# Mutating a minibinder against a DUF5714 domain-containing protein

The binder covers a patch of helices and neighbouring loops on a DUF5714 domain-containing protein, a surface that mixes hydrophobic, polar and charged side chains. The binder itself has 65 residues in three helices. All structures and binding effects here are computed, and none is measured.

Target sequence: MDEKYKLIKNECLNSNTRNPIELILSIMKKDYINIHGPEHHVLDGSCFLTTMHNAGVEFDLDKALDEMIVRGQKMPGATCGQWGMCGSSASVGAALAIVHETGPLSNNQYYKDNLSYVSKALGKLADVGGPRCCKRNAFLSILTAIDFVNEQYGIKLTKQEVKCIFSNKNKQCIGMRCPFYKDESND

Starting binder: QTEEERRADRVFRRFARGGEELDPAAFVAALNRRMEREGLSFEQLSPSQQRIYLRAKRRAEEEAQ

The predicted pose of the binder on its target:
Amino acid sequence: MDEKYKLIKNECLNSNTRNPIELILSIMKKDYINIHGPEHHVLDGSCFLTTMHNAGVEFDLDKALDEMIVRGQKMPGATCGQWGMCGSSASVGAALAIVHETGPLSNNQYYKDNLSYVSKALGKLADVGGPRCCKRNAFLSILTAIDFVNEQYGIKLTKQEVKCIFSNKNKQCIGMRCPFYKDESND
Amino acid sequence: QTEEERRADRVFRRFARGGEELDPAAFVAALNRRMEREGLSFEQLSPSQQRIYLRAKRRAEEEAQ
């Protein structure tokens, strides 16, 4: 297992938050998380899994995180530019699929729910457009997922307003076009 | 009960534990919306789902006091 993914898993196992935005922001600040990178295929879903578990959803978080690491590493790069998909949305969708125990032959509402979630998340990404930003995509994918699971399953994940802290390190930042762009402070 | 049905029932229980503990009223509302969307009656829920639904309703009523 890549040392980076062990570190992500350990941060998740040590967190008690029900707020996946709080969790992912804390991990994104670590030196081993690039501004853009395929680690988001693991990170984003791992944070979401963790907060569902902390909200009382009953599953083995340790085993679920191991499976998230496996699935995230199988995701190809450049999916949004070349396939019309997003590795962040797929990561969070995989987190749902792990808890739902769904596969390609599943025939129940949870199979539909996985696809419904990803559809909504991709819609949010499409509204903003490119170039891709792994931070923006993570925030959009996770915020959509919080609302989705709270509404669908009546669990209580929490969230917070996102003011991005990565703009000055991101040469591809779209500035004010990004819904999370932290404008100049006038307060 | 088929394997698919057992799996769906297990997943239902996973979320019910979290929802019922933290906000039983929200959990009941979410289940009511699912039932309406899917055209399901209470009688079409599995026996374990029926017990969980009724327990969550009772807890929601108690917490409203």

Each step mutates the best design so far. Mutated residues always belong to the binder, and their partners are labelled as the target's.

## Step 1: Glu4His and Ala8Tyr

In helix 1, Glu4 rests against target Ser106 and hydrogen bonds to target Asn108 and the Asn107 backbone. Ala8 grazes target Asn108 and Tyr110. The predicted outcome is a large loss of affinity. No reliable pose emerges, so lost hydrogen bonds and crowding by tyrosine are only possible explanations.

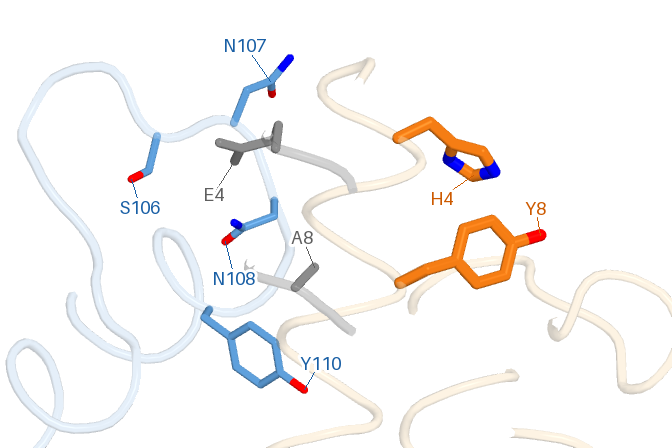
Glu4His and Ala8Tyr overlaid on the earlier pose near target Asn107, Asn108 and Tyr110, with old side chains gray, new ones orange and target residues blue. In every panel, a dashed line is a polar contact in that particular model; only those that persist from model to model count as bonds in the text.

## Step 2: Arg14Ile, Leu22Gln and Phe27Tyr

Arg14, in helix 1, forms a salt bridge with target Glu101 and hydrogen bonds to the target backbone at Glu58 and Val99. Leu22 touches target Arg18, Ala55 and Lys156, while Phe27 in helix 2 brushes target Tyr153 and Gly154. This variant is probably a far weaker binder than the start. Its placement is uncertain, but isoleucine cannot supply arginine's polar side-chain contacts, which may contribute.

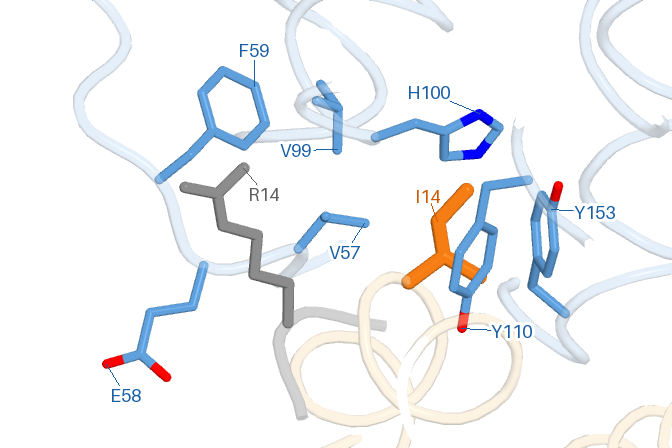
Arg14Ile overlaid on the earlier pose near target Glu58 and Val99.

## Step 3: Arg7Glu and Ala8Leu

Arg7 in helix 1 lies against target Glu101, and Ala8 just reaches target Asn108 and Tyr110. If tested, this pair should come out far behind the best design so far. There is no dependable pose, though charge repulsion and leucine's bulk are both plausible causes.

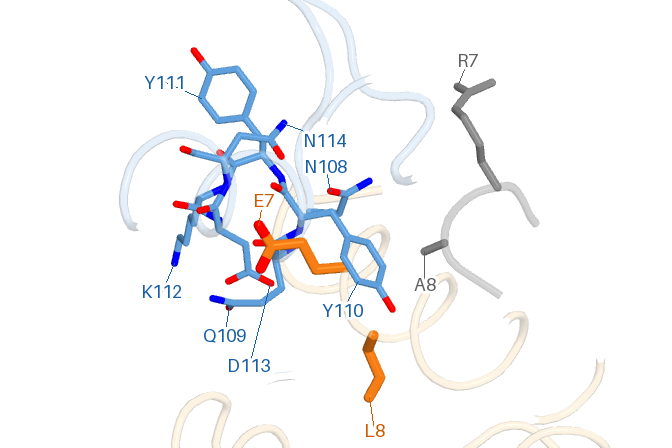
Arg7Glu and Ala8Leu overlaid on the earlier pose near target Asn108 and Tyr110.

## Step 4: Glu4Leu and Gly18Pro

Glu4 bonds to target Asn107 and Asn108, while Gly18, further along helix 1, shares a backbone hydrogen bond with target Gly56. So here's the deal: predicted binding is much worse, with no convincing pose. Leucine's side chain cannot hydrogen bond, and proline lacks a backbone NH and disrupts helices, so either could be responsible.

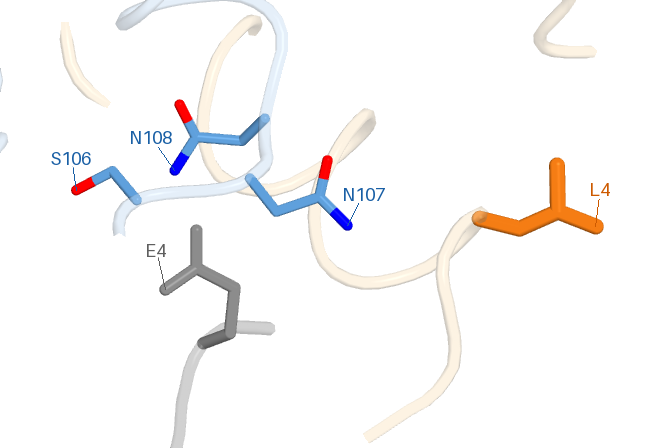
Glu4Leu overlaid on the earlier pose near target Ser106, Asn107 and Asn108.

## Step 5: Glu4Asp and Gly19Ala

Glu4 holds the same target asparagines, and Gly19 in helix 1 skims target Gly154 and Ile155. The modelled interaction benefits, and both mutations are kept.

Asp4 preserves the hydrogen bonds, and Ala19 settles onto target Gly154 and Ile155. Binder Ala8 now sits firmly against target Asn108 and Tyr110, and binder Phe15 reaches target Met52. The shorter acid and the helix-friendly alanine may together seat the helix more closely.

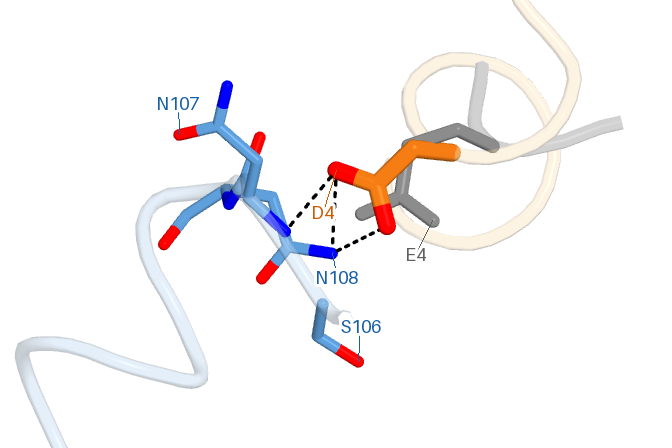
Glu4Asp beside target Ser106, Asn107 and Asn108.

## Step 6: Leu22Ala and Leu31Thr

Leu22, at the end of helix 1, now only grazes target Arg18, Ala55 and Lys156. Leu31 in helix 2 has no lasting target contact. The variant is expected to bind more tightly, and both mutations carry forward. Ala22 nestles against target Lys156, perhaps because a smaller residue fits there more easily, while Thr31 stays off the interface. Their contributions cannot be separated.

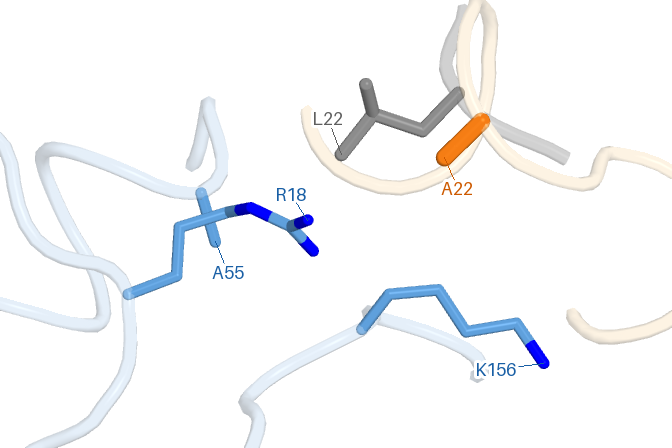
Leu22Ala beside target Arg18, Ala55 and Lys156.

## Step 7: Gln44Glu

Gln44 sits in a loop with no stable target partner. The prediction is essentially no change in affinity, and glutamine stays. Glu44 finds no partner either, which likely explains why the added charge matters little.

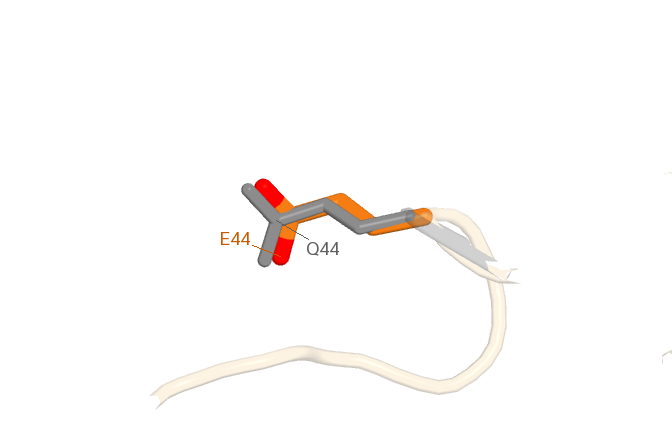
Gln44Glu, with no target residue close enough to draw.

## Step 8: Ala8Glu and Ala26Ile

Ala8 lies against target Asn108 and Tyr110, and Ala26 in helix 2 against target Gly154. Versus the best design so far, this variant is probably the weaker binder. Both new residues keep those partners, but binder Asp23 loses its salt bridge to target Lys156, and binder Ala30 leaves target Tyr153. The larger side chains may prop the surfaces apart.

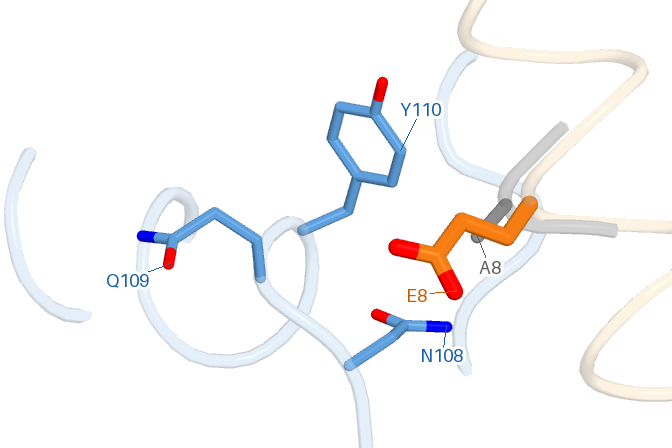
Ala8Glu beside target Asn108, Gln109 and Tyr110.

## Step 9: Asp23Gly, Glu43Ser and Lys57Leu

Loop residue Asp23 forms a salt bridge with target Lys156. Glu43, in the next loop, and Lys57, in helix 3, make no persistent target contact. In a test, this variant should come out ahead, so all three mutations are kept.

None of the new residues holds the target, but binder Ala22 gains contact with target Ile155. Glycine may let the turn adjust, although the other mutations could matter too. The salt bridge appears dispensable here.

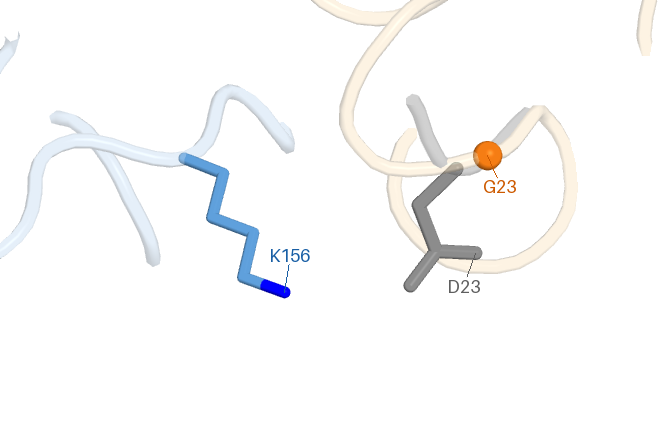
Asp23Gly beside target Lys156.

## Step 10: Ala56Phe

Ala56 in helix 3 has no regular contact with the target. The upshot is better predicted binding, and the mutation is kept. Phe56 is also off the interface, so contacts do not explain the gain.

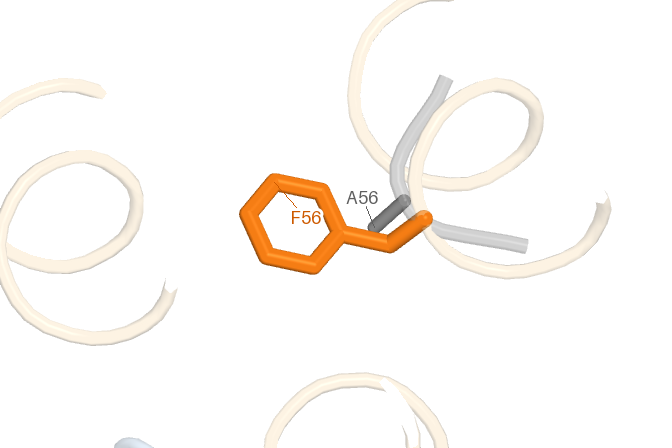
Ala56Phe, with no target residue near enough to show.

## Step 11: Ala8Gly and Arg37Trp

Ala8 touches target Asn108 and Tyr110, and Arg37 in helix 2 hydrogen bonds to target Gln152. The computed interaction suffers. Both replacements hardly reach those partners, although binder Arg34 picks up target Asp113 and Gln152. Losing alanine's methyl group, arginine's hydrogen bond or both probably outweighs that compensation.

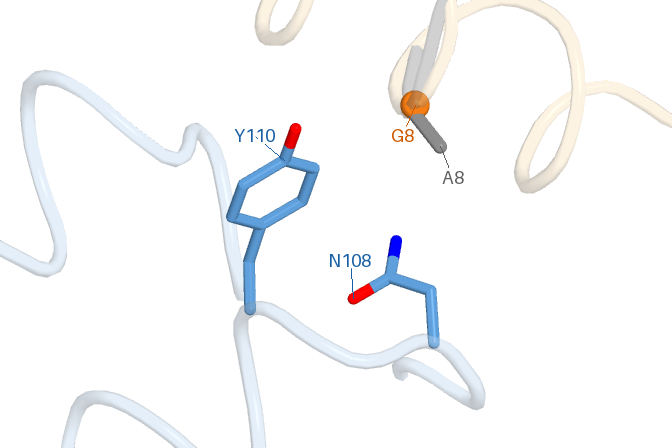
Ala8Gly beside target Asn108 and Tyr110.

## Step 12: Arg14Asn and Ala30Val

Arg14 links target Glu58, Val99 and Glu101, while Ala30 in helix 2 rests on target Tyr153. With these mutations, the binder is expected to bind far less tightly. Val30 keeps its partner, and Asn14 holds target Glu58 but loses the other two. As with isoleucine, missing arginine's reach and charge is a likely cause, though neither mutation is tried alone.

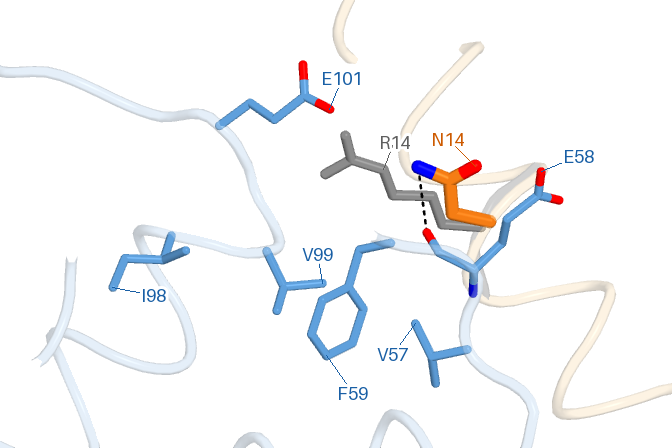
Arg14Asn beside target Glu58, Val99 and Glu101.

## Step 13: Gly18Glu

Gly18 meets target Gly56 backbone to backbone. The predicted result is a large drop in affinity, with no trustworthy pose. Such a close approach probably leaves no room for a side chain.

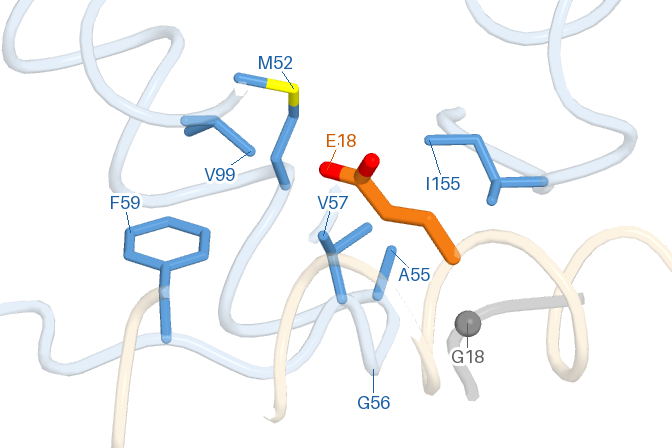
Gly18Glu overlaid on the earlier pose near target Ala55, Gly56 and Val57.

## Step 14: Gly18Arg, Glu21Asp and Arg34Lys

Gly18 bonds to target Gly56, and nearby Glu21 brushes target Asn54 through Gly56. Arg34 in helix 2 hydrogen bonds to target Gln109. This variant is probably much weaker than the best design so far, and it cannot be placed reliably. The other mutations cloud the comparison, but similar results with opposite charges at position 18 suggest a problem of space.

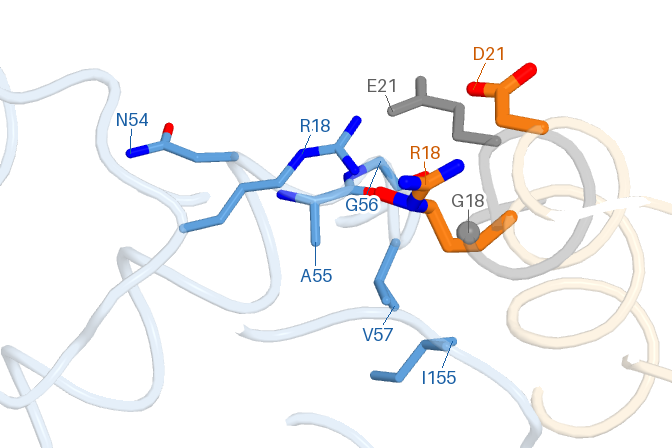
Gly18Arg and Glu21Asp near target Asn54, Ala55 and Gly56.

## Step 15: Phe15Asn

Phe15 in helix 1 sits among target Met52, Val57, Val99, His100, Tyr153 and Ile155. If tested, the variant should fall behind the best design so far. Asn15 retains only target Tyr153, and binder Ala22 loses target Lys156. A small polar amide likely leaves this mostly hydrophobic pocket underfilled.

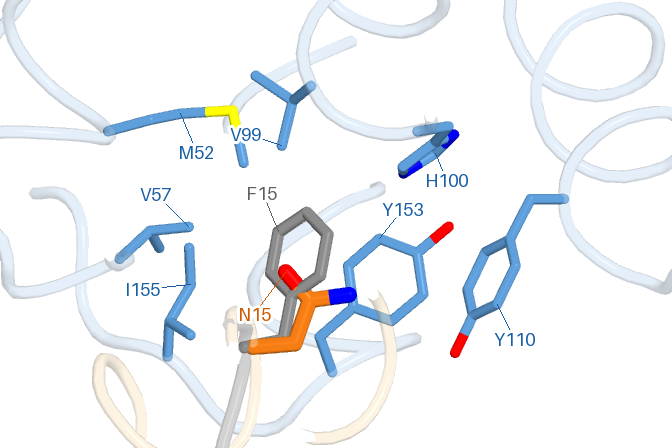
Phe15Asn among target Met52, Val57, Val99, Tyr153 and Ile155.

## Step 16: Val11Leu

Val11 in helix 1 fits against target His100 and Tyr110. Here's how it shakes out: modelled binding is far worse. Leu11 keeps both partners, but binder Asp4 loses its hydrogen bonds to target Asn107 and Asn108. The extra bulk may lever the start of the helix away.

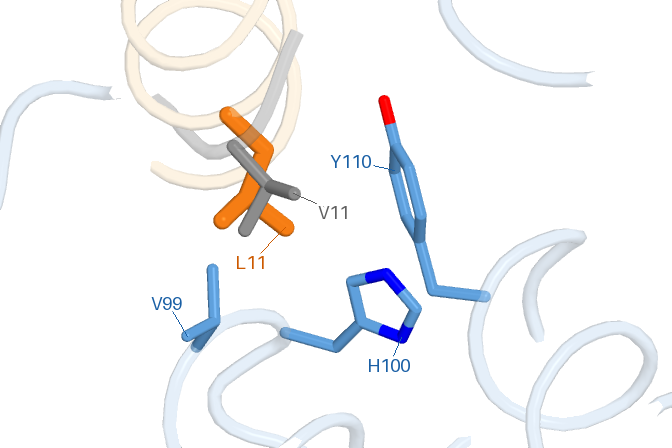
Val11Leu beside target Val99, His100 and Tyr110.

## Step 17: Phe15Leu and Glu38Gln

Phe15 fills the hydrophobic pocket, and Glu38 in helix 2 forms a salt bridge with target Lys112. The predicted interaction suffers. Leu15 touches target Val57, Tyr110 and Tyr153 but misses the rest of the pocket, and Gln38 loses the salt bridge. Binder Arg14 and Arg33 also shed contacts. Poorer filling would fit the asparagine result, though the lost charge may contribute.

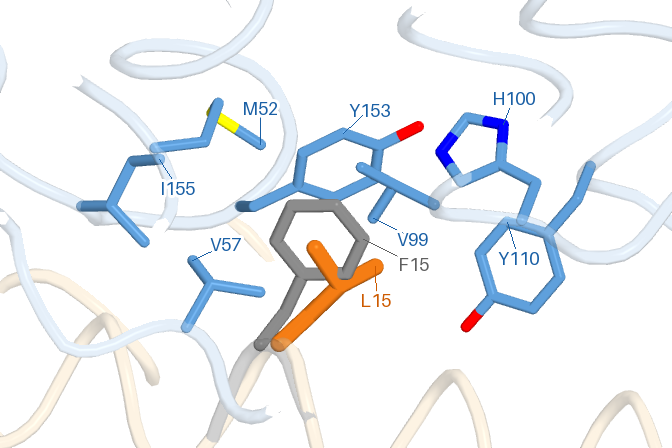
Phe15Leu among target Val57, Val99, Tyr110 and Tyr153.

## Step 18: Val11Ile

Val11 again starts against target His100 and Tyr110. With isoleucine, the binder is expected to bind much less tightly. Ile11 keeps both and adds target Glu101, but binder Arg14 no longer lies against that glutamate, and binder Arg33 loses its salt bridge to target Glu151. Isoleucine shares valine's branching, so size is the likelier problem, as with leucine.

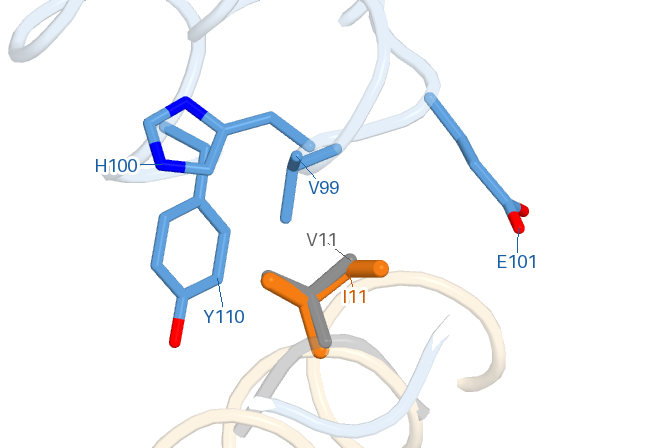
Val11Ile beside target His100, Glu101 and Tyr110.

## The resulting design

The overall best comes from step 10 and is predicted to bind far better than the start. It carries Glu4Asp, Gly19Ala, Leu22Ala, Asp23Gly, Leu31Thr, Glu43Ser, Ala56Phe and Lys57Leu.

Final binder: QTEDERRADRVFRRFARGAEEAGPAAFVAATNRRMEREGLSFSQLSPSQQRIYLRFLRRAEEEAQ

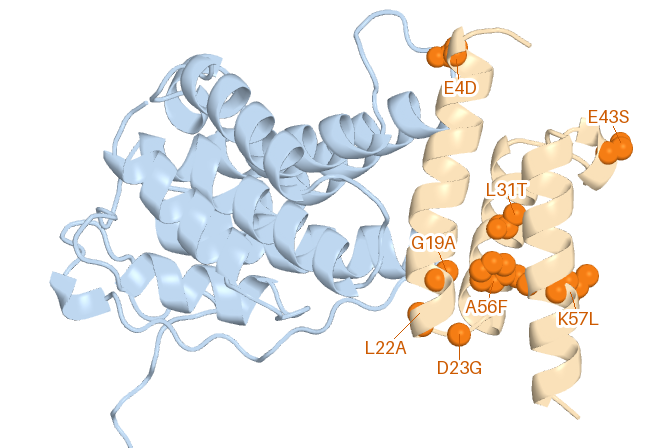
The final complex, with the target pale blue, the binder pale orange and side chains that differ from the start as orange spheres.

## What this target wants

The predictions favor a closely seated helix 1. The clearest preferences, each backed by a single mutation, are binder Val11 against target His100 and Tyr110, the large aromatic Phe15 in the hydrophobic pocket, and Gly18 against target Gly56.

Combined mutations also point to a long, positive side chain at binder position 14 for target Glu101, a short acid at 4 for target Asn107 and Asn108, and alanines at 8, 19 and 22. Helix 2 adds small contact residues at 26 and 30, plus polar links from Arg33, Arg34, Arg37 and Glu38, whose individual value is untested.

For predicted affinity, avoid enlarging position 11, replacing glycine at 18 or shrinking 15, and be wary of changing Ala8 or Arg14. At this interface, even one extra carbon can carry a large computed cost.